The site on the DUF1491 family protein from Rhodospirillales posed a problem of mixed chemistry. Nonpolar side chains lay beside charged and polar ones on a helical surface bordered by loops, so a binder had to cover the former without leaving the latter deprived of both water and hydrogen-bond partners.

Target sequence: MDSVSWDEERIASHVWIMAGIRSSNQRGIPAMLRHRGEAMSGLLLLKIALLDGTARAYTQQRDLDGRLGWMGVPRDEALPEPEIEAYLERTLARDPDLWLVEVEDPQGRNPFAETALG

Starting nanobody (VHH): QVQLVESGGGLVQAGDSLRLSCAASGLTPNIFMMGWFRQAPGREREFVASILWDDGTTYGTDSVKGRFAISRDNAKNTMYLQMNSLKPEDTAVYYCAAVELIGPFKLKAYWGQGTQVTVSS

Computed backbone of the complex, before any changes:
Amino acid sequence: MDSVSWDEERIASHVWIMAGIRSSNQRGIPAMLRHRGEAMSGLLLLKIALLDGTARAYTQQRDLDGRLGWMGVPRDEALPEPEIEAYLERTLARDPDLWLVEVEDPQGRNPFAETALG
Amino acid sequence: QVQLVESGGGLVQAGDSLRLSCAASGLTPNIFMMGWFRQAPGREREFVASILWDDGTTYGTDSVKGRFAISRDNAKNTMYLQMNSLKPEDTAVYYCAAVELIGPFKLKAYWGQGTQVTVSS
Repeated sequence: MDSVSWDEERIASHVWIMAGIRSSNQRGIPAMLRHRGEAMSGLLLLKIALLDGTARAYTQQRDLDGRLGWMGVPRDEALPEPEIEAYLERTLARDPDLWLVEVEDPQGRNPFAETALG
Repeated sequence: QVQLVESGGGLVQAGDSLRLSCAASGLTPNIFMMGWFRQAPGREREFVASILWDDGTTYGTDSVKGRFAISRDNAKNTMYLQMNSLKPEDTAVYYCAAVELIGPFKLKAYWGQGTQVTVSS
């Protein structure tokens, strides 16, 4: 638990999530924290509101090599916002250690994913 | 250049209180969080508490919950750690830290020199 640091590969969740929110807002993609998870290792549940009545959601998951990736939830597609909200509510009830961030972007960009330069 | 200078450490008895200070200079607009870590001999450095520099939201580790409080003074660019009900297991070097966002998901940490806190029984 307490082995996580601010200057290592294992950056505490509260640091990198708040960094991502700050970076997203600086880039003009509104982002806000909706639910505060476990500070050191809580994973991120991300909602992207498309501003047309639909949203996409993503969860982090580790692959077999331990690398974090993004998986579309409940399905990898834009869904009606009430359906996304119901999924998020059930998921947080089951795992309150998760962080929930909401992003508003009609283009559906995930500002927490690394982007290629250029 | 970002510089962080801790003060306020010392030798105290179990049950006593201490207040640590971290004077910060050279902070950039992209420094968004500051905090305290501690390291006892033979142990890994561990997180104690942090504070978002813009709005004052705080986070803290369970082992100090209810006993330590982190705060800031905007006018002095100084962060504090109020440590109450000190126990011998709180004995450690306490480090002030700041983190800067230098790119998408790219962070740089700055560390102070540390201040010793020793709690005797």

All structures and changes in binding described here were computed rather than measured. Residues are numbered sequentially along each chain, not by an antibody convention. Every mutation was made in the nanobody, on the best design so far, called the incumbent.

In the starting complex, the nanobody's Phe32, Met33 and Leu52 gathered around target Met18, while its Asp54 formed a salt bridge with target Arg22. Its Ser50 hydrogen-bonded to target His14, and its Phe37, Ala97, Val99 and Ala109 lay against target Trp6.

## Mutant 1

The predicted outcome of Ile102→Leu for engagement of the target was an improvement. Neither isomer made a steady target contact from this CDR3 position. Framework Phe37 gained packing against target Met40, but the local contacts did not explain the result. The mutant became the incumbent.

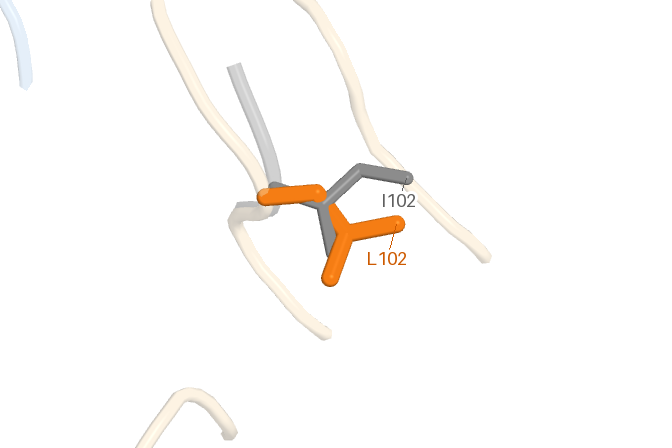
Ile102→Leu, with no target residue near enough to draw; close-ups show old side chains in gray, new ones in orange and target residues in blue. These views use one predicted model apiece and draw its polar contacts as dashes; the description keeps to bonds found in a majority of the models.

## Mutant 2

The Leu101→Tyr, Leu107→Phe mutant was predicted to bind far worse. In the incumbent's CDR3, Leu101 rested on target Arg22 and Ser23, and Leu107 grazed target Glu8, Ile11 and Ala19. The larger, more rigid rings may have fitted poorly, but the mutant could not be placed reliably, and both leucines were kept.

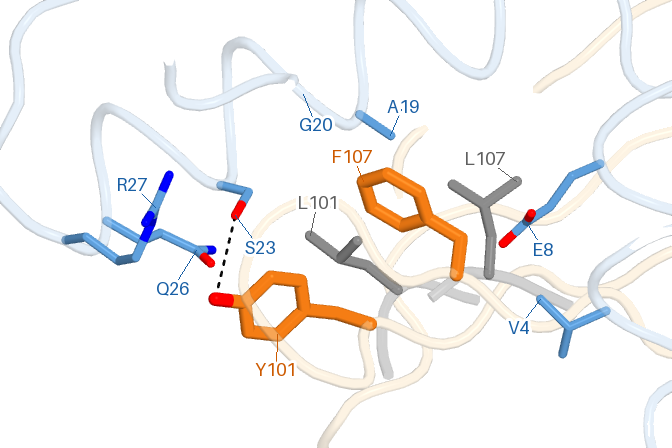
Leu101→Tyr and Leu107→Phe, with target Glu8, Ala19 and Ser23.

## Mutant 3

Setting Phe32→Trp, Tyr59→Lys and Phe105→Tyr against the incumbent gave the incumbent a large predicted advantage. Phe32 had covered target Met18, Ala19 and Arg22; Tyr59, target His14 and Met18; and Phe105, target Pro111, Phe112 and Glu114. With these aromatic contacts altered together and no dependable complex to inspect, the loss could not be traced to one mutation.

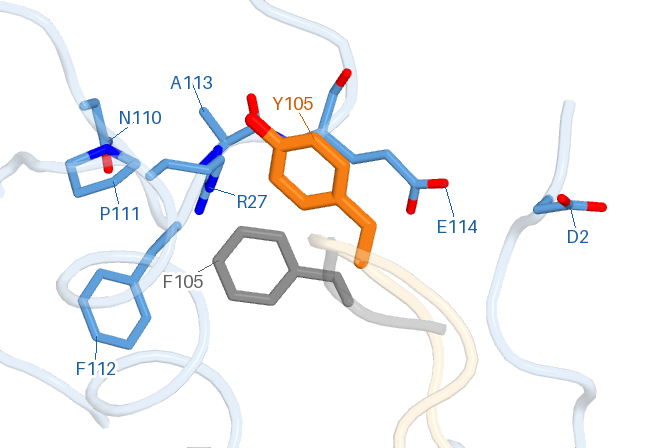
Phe105→Tyr, with the mutant laid onto the earlier pose, near target Pro111, Phe112 and Glu114.

## Mutant 4

Computationally, the binder carrying Met33→Ile, Tyr59→Phe and Phe105→Gly bound more favorably than the incumbent. The pose shifted, and Ile33 kept methionine's contact with target Val15 while exchanging target His14 and Met18 for Trp6. In CDR2, Phe59 retained target His14 and Met18 and added Arg36 and Trp99, and neighboring Thr58 gained a backbone hydrogen bond to target Arg36. Gly105 gave up the ring's packing and only brushed target Thr115.

Losing the hydroxyl may have let ring 59 settle better, although this comparison did not separate the contributions. All three mutations were carried forward.

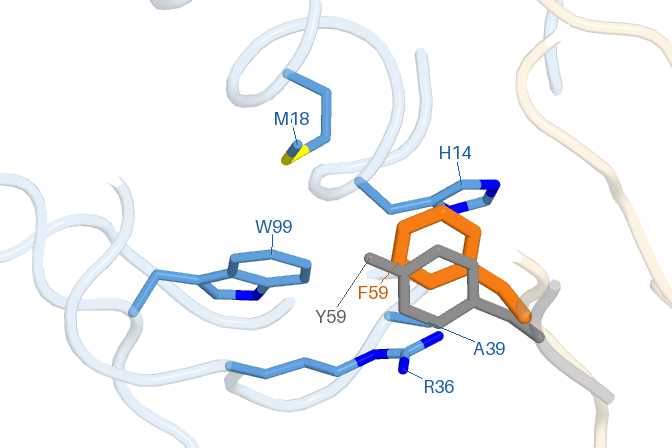
Tyr59→Phe, with the old binder laid onto the new pose, among target His14, Met18, Arg36 and Trp99.

## Mutant 5

The predicted result of Phe32→Asn, Leu52→Gly and Phe59→Trp was a large loss of binding. All three original side chains had touched target Met18. Making one polar, removing another and enlarging the third plausibly dismantled the nonpolar cover over that methionine, though no trustworthy pose emerged to confirm it.

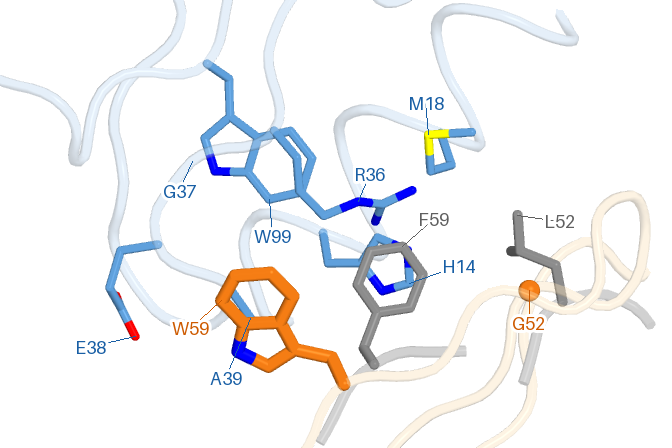
Phe59→Trp and Leu52→Gly, with target His14, Met18, Arg36 and Trp99.

## Mutant 6

The Phe59→Tyr, Gly103→Asp mutant was expected to bind much more weakly. Tyr59 held target His14 and Arg36 but lost Met18 and Trp99. Gly103 had lightly touched target Ser23, whereas Asp103 brought a charge with no steady partner. The pose moved, and the nanobody's Thr58 lost its backbone hydrogen bond to target Arg36.

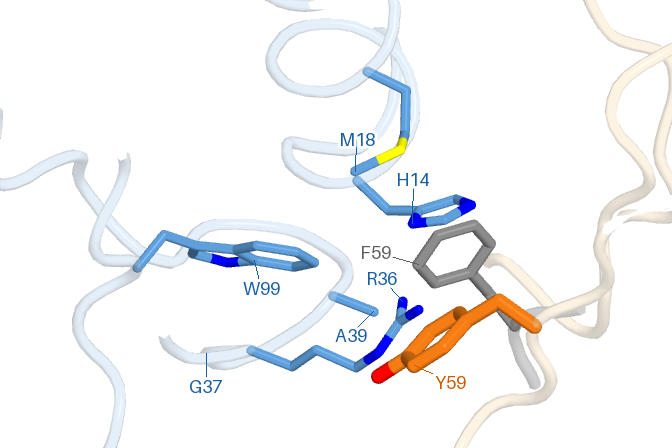
Phe59→Tyr, with target His14, Met18, Arg36, Gly37 and Trp99.

## Mutant 7

Between Phe59→Tyr alone and the incumbent, the predicted advantage lay with the incumbent. The ring kept target His14, Arg36 and Trp99 but left Met18, and the nanobody's Ile33 lost target Val15. The hydroxyl therefore carried a cost in this background, perhaps because it was awkward to bury. The larger loss in mutant 6 suggested that Asp103 had added its own penalty.

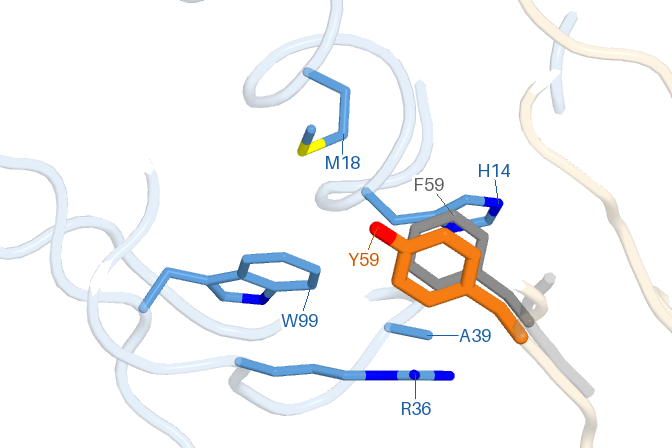
Phe59→Tyr, with target His14, Met18, Arg36 and Trp99.

## Mutant 8

In the calculations, the binder carrying Val99→Leu bound less favorably than the incumbent. Either CDR3 side chain contacted target Trp6 and Val15. Elsewhere, however, the nanobody's Ile33 lost target Val15, and its Leu107 lost target Ile11 and Trp16. The longer leucine may have kept its own contacts at the expense of others.

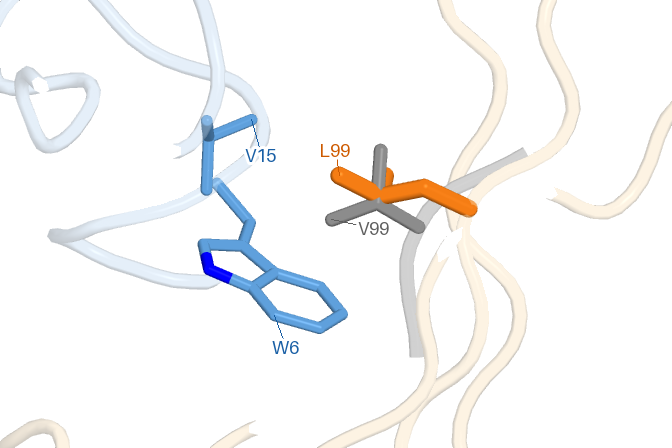
Val99→Leu, with target Trp6 and Val15.

## Mutant 9

The modelled outcome of Phe32→Tyr, Gly35→Pro and Leu52→Asn was a large loss of engagement. Tyr32 preserved the ring's packing and hydrogen-bonded to the backbone of target Val15, but polar Asn52 gave up leucine's contact with target Met18. Pro35 pressed on target Val15, whereas glycine had skimmed target Trp6. The pose shifted, taking the nanobody's Ile33 and Phe37 off that tryptophan. Lost nonpolar cover and proline's constrained backbone were both plausible causes.

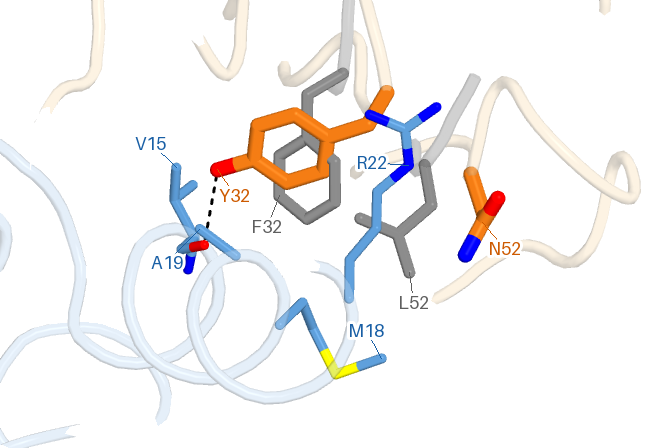
Phe32→Tyr and Leu52→Asn, with target Val15, Met18, Ala19 and Arg22.

## Mutant 10

The Lys106→Leu, Ala109→Tyr mutant was predicted to bind better. Lys106 had lacked a steady partner, while Leu106 lightly touched target Ser3, Val4, Trp6 and Ala116. Ala109 had only grazed target Trp6, while the larger Tyr109 lay against target Val4 and Ile11. Together, the mutations probably offered a better nonpolar surface to the target's N-terminal loop.

The pose changed, and the nanobody's Ile33 and Phe37 left target Trp6. In CDR1, Pro29 gained a backbone hydrogen bond to target Arg22, and Asn30 a hydrogen bond to target Gln26. In this arrangement CDR3 also paired backbone to backbone with the loop, Gly105 with target Trp6 and Leu107 with target Val4. The mutant became the incumbent.

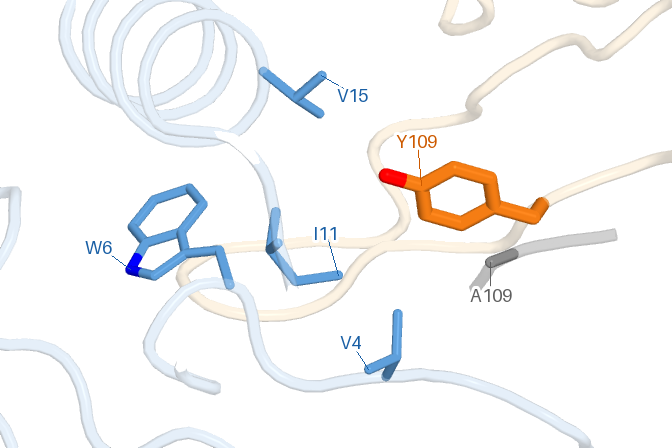
Ala109→Tyr, with target Val4, Trp6, Ile11 and Val15.

## Mutant 11

Against Phe32→Leu, Gly105→Met and Leu106→Met, the incumbent held a large advantage in computed binding. Leu32 reached the same helical residues as phenylalanine. Met105, however, traded the backbone bond with target Trp6 for packing against target Trp16, Ala19 and Gly20, and Met106 found no steady contact. The pose shifted, and the hydrogen bonds of the nanobody's Pro29 and Asn30 disappeared. The new packing apparently did not repay these losses.

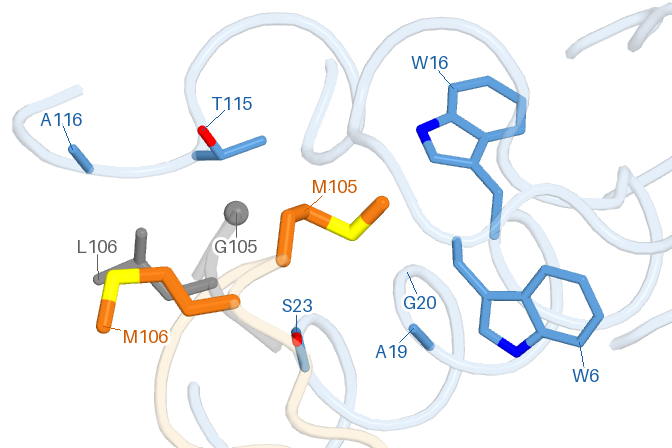
Gly105→Met and Leu106→Met, with target Trp6, Trp16, Ala19 and Gly20.

## Mutant 12

Computationally, the binder carrying Ser50→Thr, Leu102→Val and Gly105→Leu bound far less favorably than the incumbent. Thr50 kept the hydrogen bond to target His14, while Val102 lost a slight contact with target Ser3. Leu105 retained the backbone bond and added packing against target Trp6, Ala19, Gly20 and Phe112. Yet the nanobody's Leu101 and Leu107 lost target Trp6, and its Pro104 lost target Arg27, suggesting that the added bulk displaced neighboring CDR3 residues.

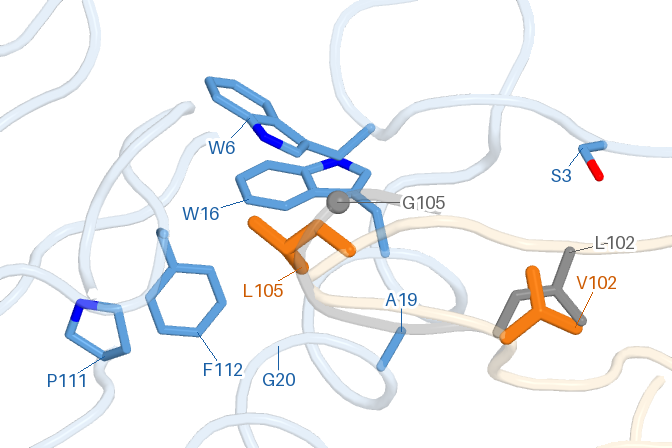
Gly105→Leu and Leu102→Val, with target Ser3, Trp6, Ala19 and Phe112.

## Mutant 13

The predicted outcome of Phe32→Tyr and Thr58→Gln was essentially no change in binding. Tyr32 still covered target Met18, Ala19 and Arg22 and again bonded to the backbone of target Val15, perhaps only repaying the cost of taking its hydroxyl from water. Gln58 kept the backbone bond to target Arg36. The incumbent stayed, and Tyr32 now seemed an unlikely cause of the loss in mutant 9.

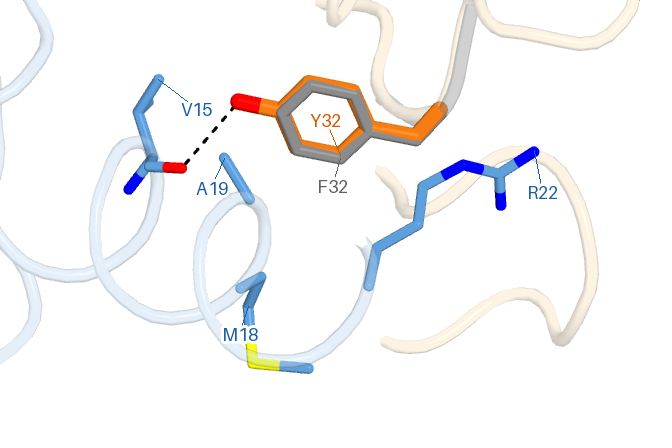
Phe32→Tyr, with target Val15, Met18, Ala19 and Arg22.

## Mutant 14

The Phe59→Leu, Leu101→Glu, Tyr109→Phe mutant was predicted to bind far worse. Phe59 had contacted target His14, Arg36, Ala39 and Trp99; Leu101, target Trp6, Arg22 and Ser23; and Tyr109, target Val4 and Ile11. Despite the nearby arginine, a carboxylate may have been a poor substitute for leucine's packing. Without a reliable structure, the cause remained open.

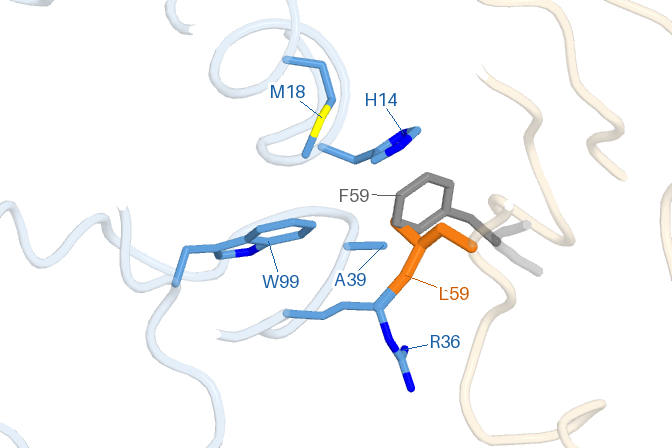
Phe59→Leu, with target His14, Arg36, Ala39 and Trp99.

## Mutant 15

Comparing Thr58→Pro, Phe59→Leu and Leu102→Met with the incumbent gave the incumbent the predicted advantage. Pro58 preserved the backbone bond to target Arg36, presumably through its carbonyl, and Met102 grazed target Ser3 as leucine had. Leu59 kept target His14 but lost Arg36, Ala39 and Trp99, making removal of the broad aromatic face the likeliest explanation.

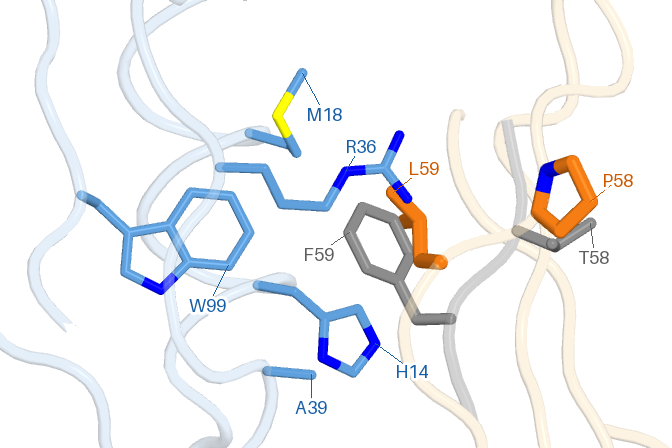
Phe59→Leu and Thr58→Pro, with target His14, Arg36, Ala39 and Trp99.

## Mutant 16

As modelled, the binder carrying Ser50→Tyr bound far less favorably than the incumbent. The small CDR2 serine had hydrogen-bonded to target His14. Tyrosine carries its hydroxyl much farther from the backbone, on a ring for which there was probably no room. This single mutation left the complex without a credible pose.

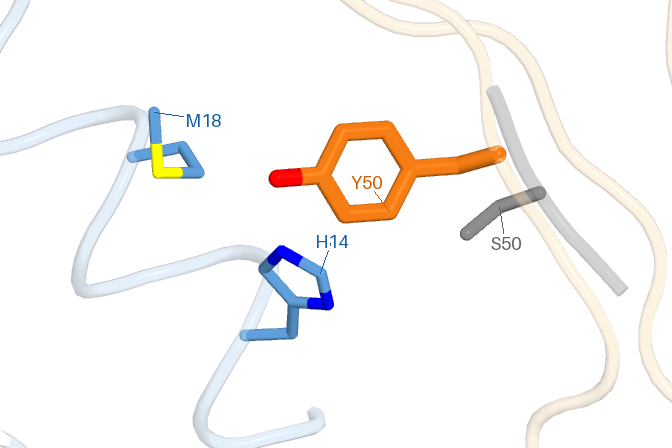
Ser50→Tyr, with target His14 and Met18.

## Mutant 17

The computed effect of Asn30→Ser, Phe59→Tyr and Gly105→Phe on engagement was a loss. The shorter Ser30 lost the hydrogen bond to target Gln26, while Tyr59 kept all of phenylalanine's partners. Phe105 maintained the backbone bond and lay against target Trp6, Ala113, Glu114 and Ala116. Contact with target Ile11 passed from the nanobody's Tyr109 to its Leu107, hinting at a rearranged CDR3.

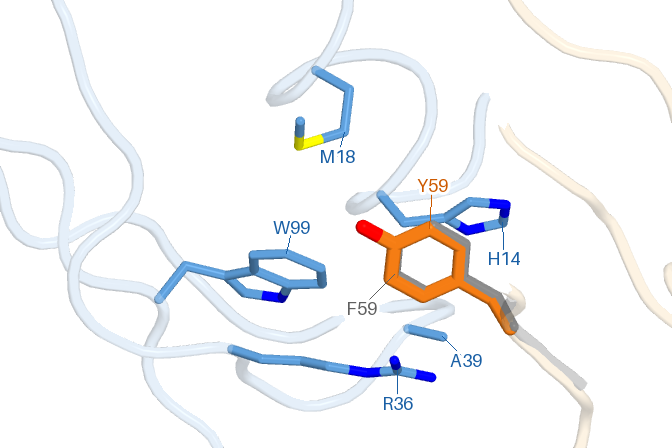
Phe59→Tyr, with target His14, Arg36, Ala39 and Trp99.

## Mutant 18

The Asn30→Ser, Thr58→Lys, Leu101→Phe mutant was expected to bind far worse. Ser30 exchanged the bond to target Gln26 for a faint touch on target Arg22, and Lys58 kept its backbone bond. Phe101 held target Arg22 and Ser23 but lost Trp6. The nanobody's Gly105 also lost its bond to that tryptophan, and its Pro104 left target Arg27, so the ring may have unsettled CDR3.

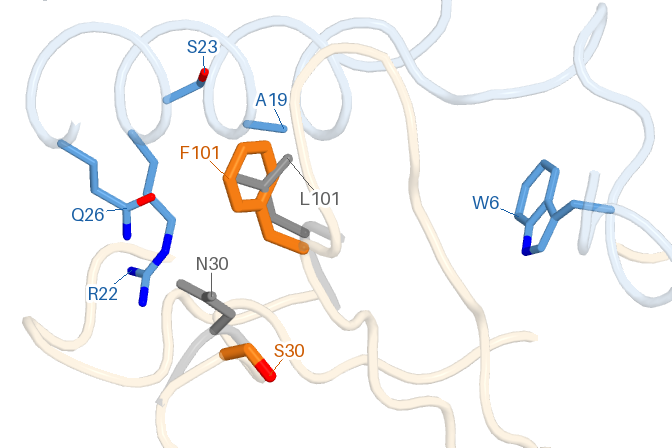
Leu101→Phe and Asn30→Ser, with target Trp6, Arg22, Ser23 and Gln26.

## Mutant 19

Asn30→Ser with Phe59→Tyr, set against the incumbent, gave a tie in predicted binding. Ser30 again lost target Gln26, and Tyr59 retained target His14, Arg36, Ala39 and Trp99. Unless the effects cancelled, that hydrogen bond mattered little and the hydroxyl was now tolerated, perhaps because the ring no longer had the contact with target Met18 that it lost in mutant 7. Mutant 17 differed only by Gly105→Phe, which therefore accounted for its loss. The incumbent was retained.

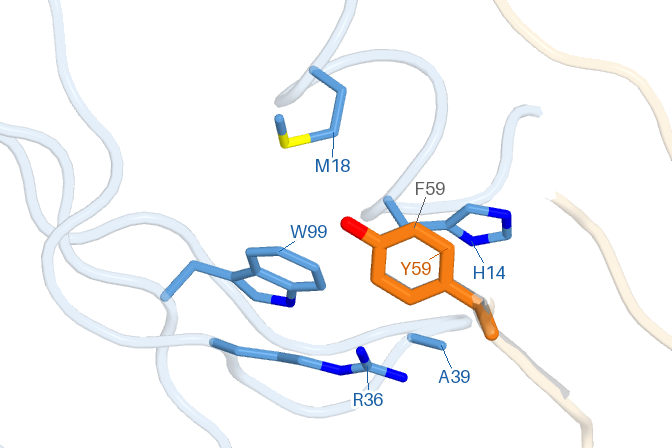
Phe59→Tyr, with target His14, Met18, Arg36, Ala39 and Trp99.

## The final design and the target's preferences

Mutant 10 was the best design overall, with a confidently modelled interface and far better predicted binding than the start. It carried Met33→Ile, Tyr59→Phe, Ile102→Leu, Phe105→Gly, Lys106→Leu and Ala109→Tyr.

Final sequence: QVQLVESGGGLVQAGDSLRLSCAASGLTPNIFIMGWFRQAPGREREFVASILWDDGTTFGTDSVKGRFAISRDNAKNTMYLQMNSLKPEDTAVYYCAAVELLGPGLLKYYWGQGTQVTVSS

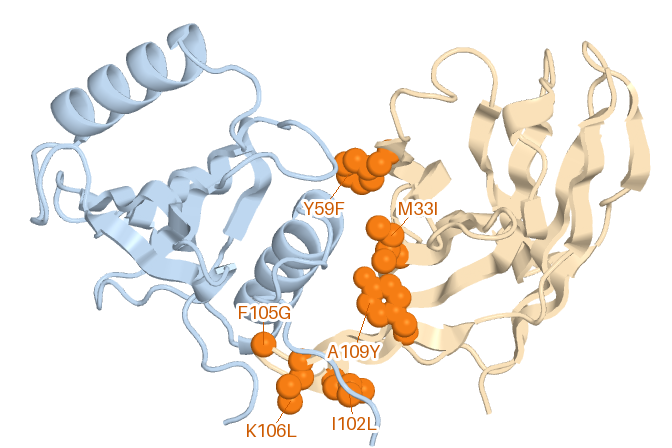
The final complex, with the target in pale blue, the binder in pale orange and side chains that differ from the start as orange spheres.

Around the target's helix, the predictions favored an aromatic ring at binder position 32 and leucine at 52 over target Met18, although neither was varied alone. They also favored a small hydrogen-bonding residue at 50 facing target His14, and phenylalanine at 59 against target Arg36 and Trp99, with tyrosine tolerated in the final pose. Binder position 58 bonded through its backbone with every side chain tried. The nanobody's Asp54, paired with target Arg22, and its Phe47, against target His14 and Met40, belonged to the interface but went untested.

Along the target's N-terminal loop, the predictions favored a CDR3 with leucines at 101 and 107 against target Trp6, glycine at 105, and Leu106 together with Tyr109 near target Val4. They disfavored tyrosine at binder position 50, phenylalanine at 105 and, in the earlier pose, leucine at 99 and aspartate at 103. Combinations that put a ring or a charge at 101, other bulky residues at 105, or leucine at 59 also fared poorly. In general, they favored preserving the packing and backbone pairing of CDR3 over adding contacts at a single side chain.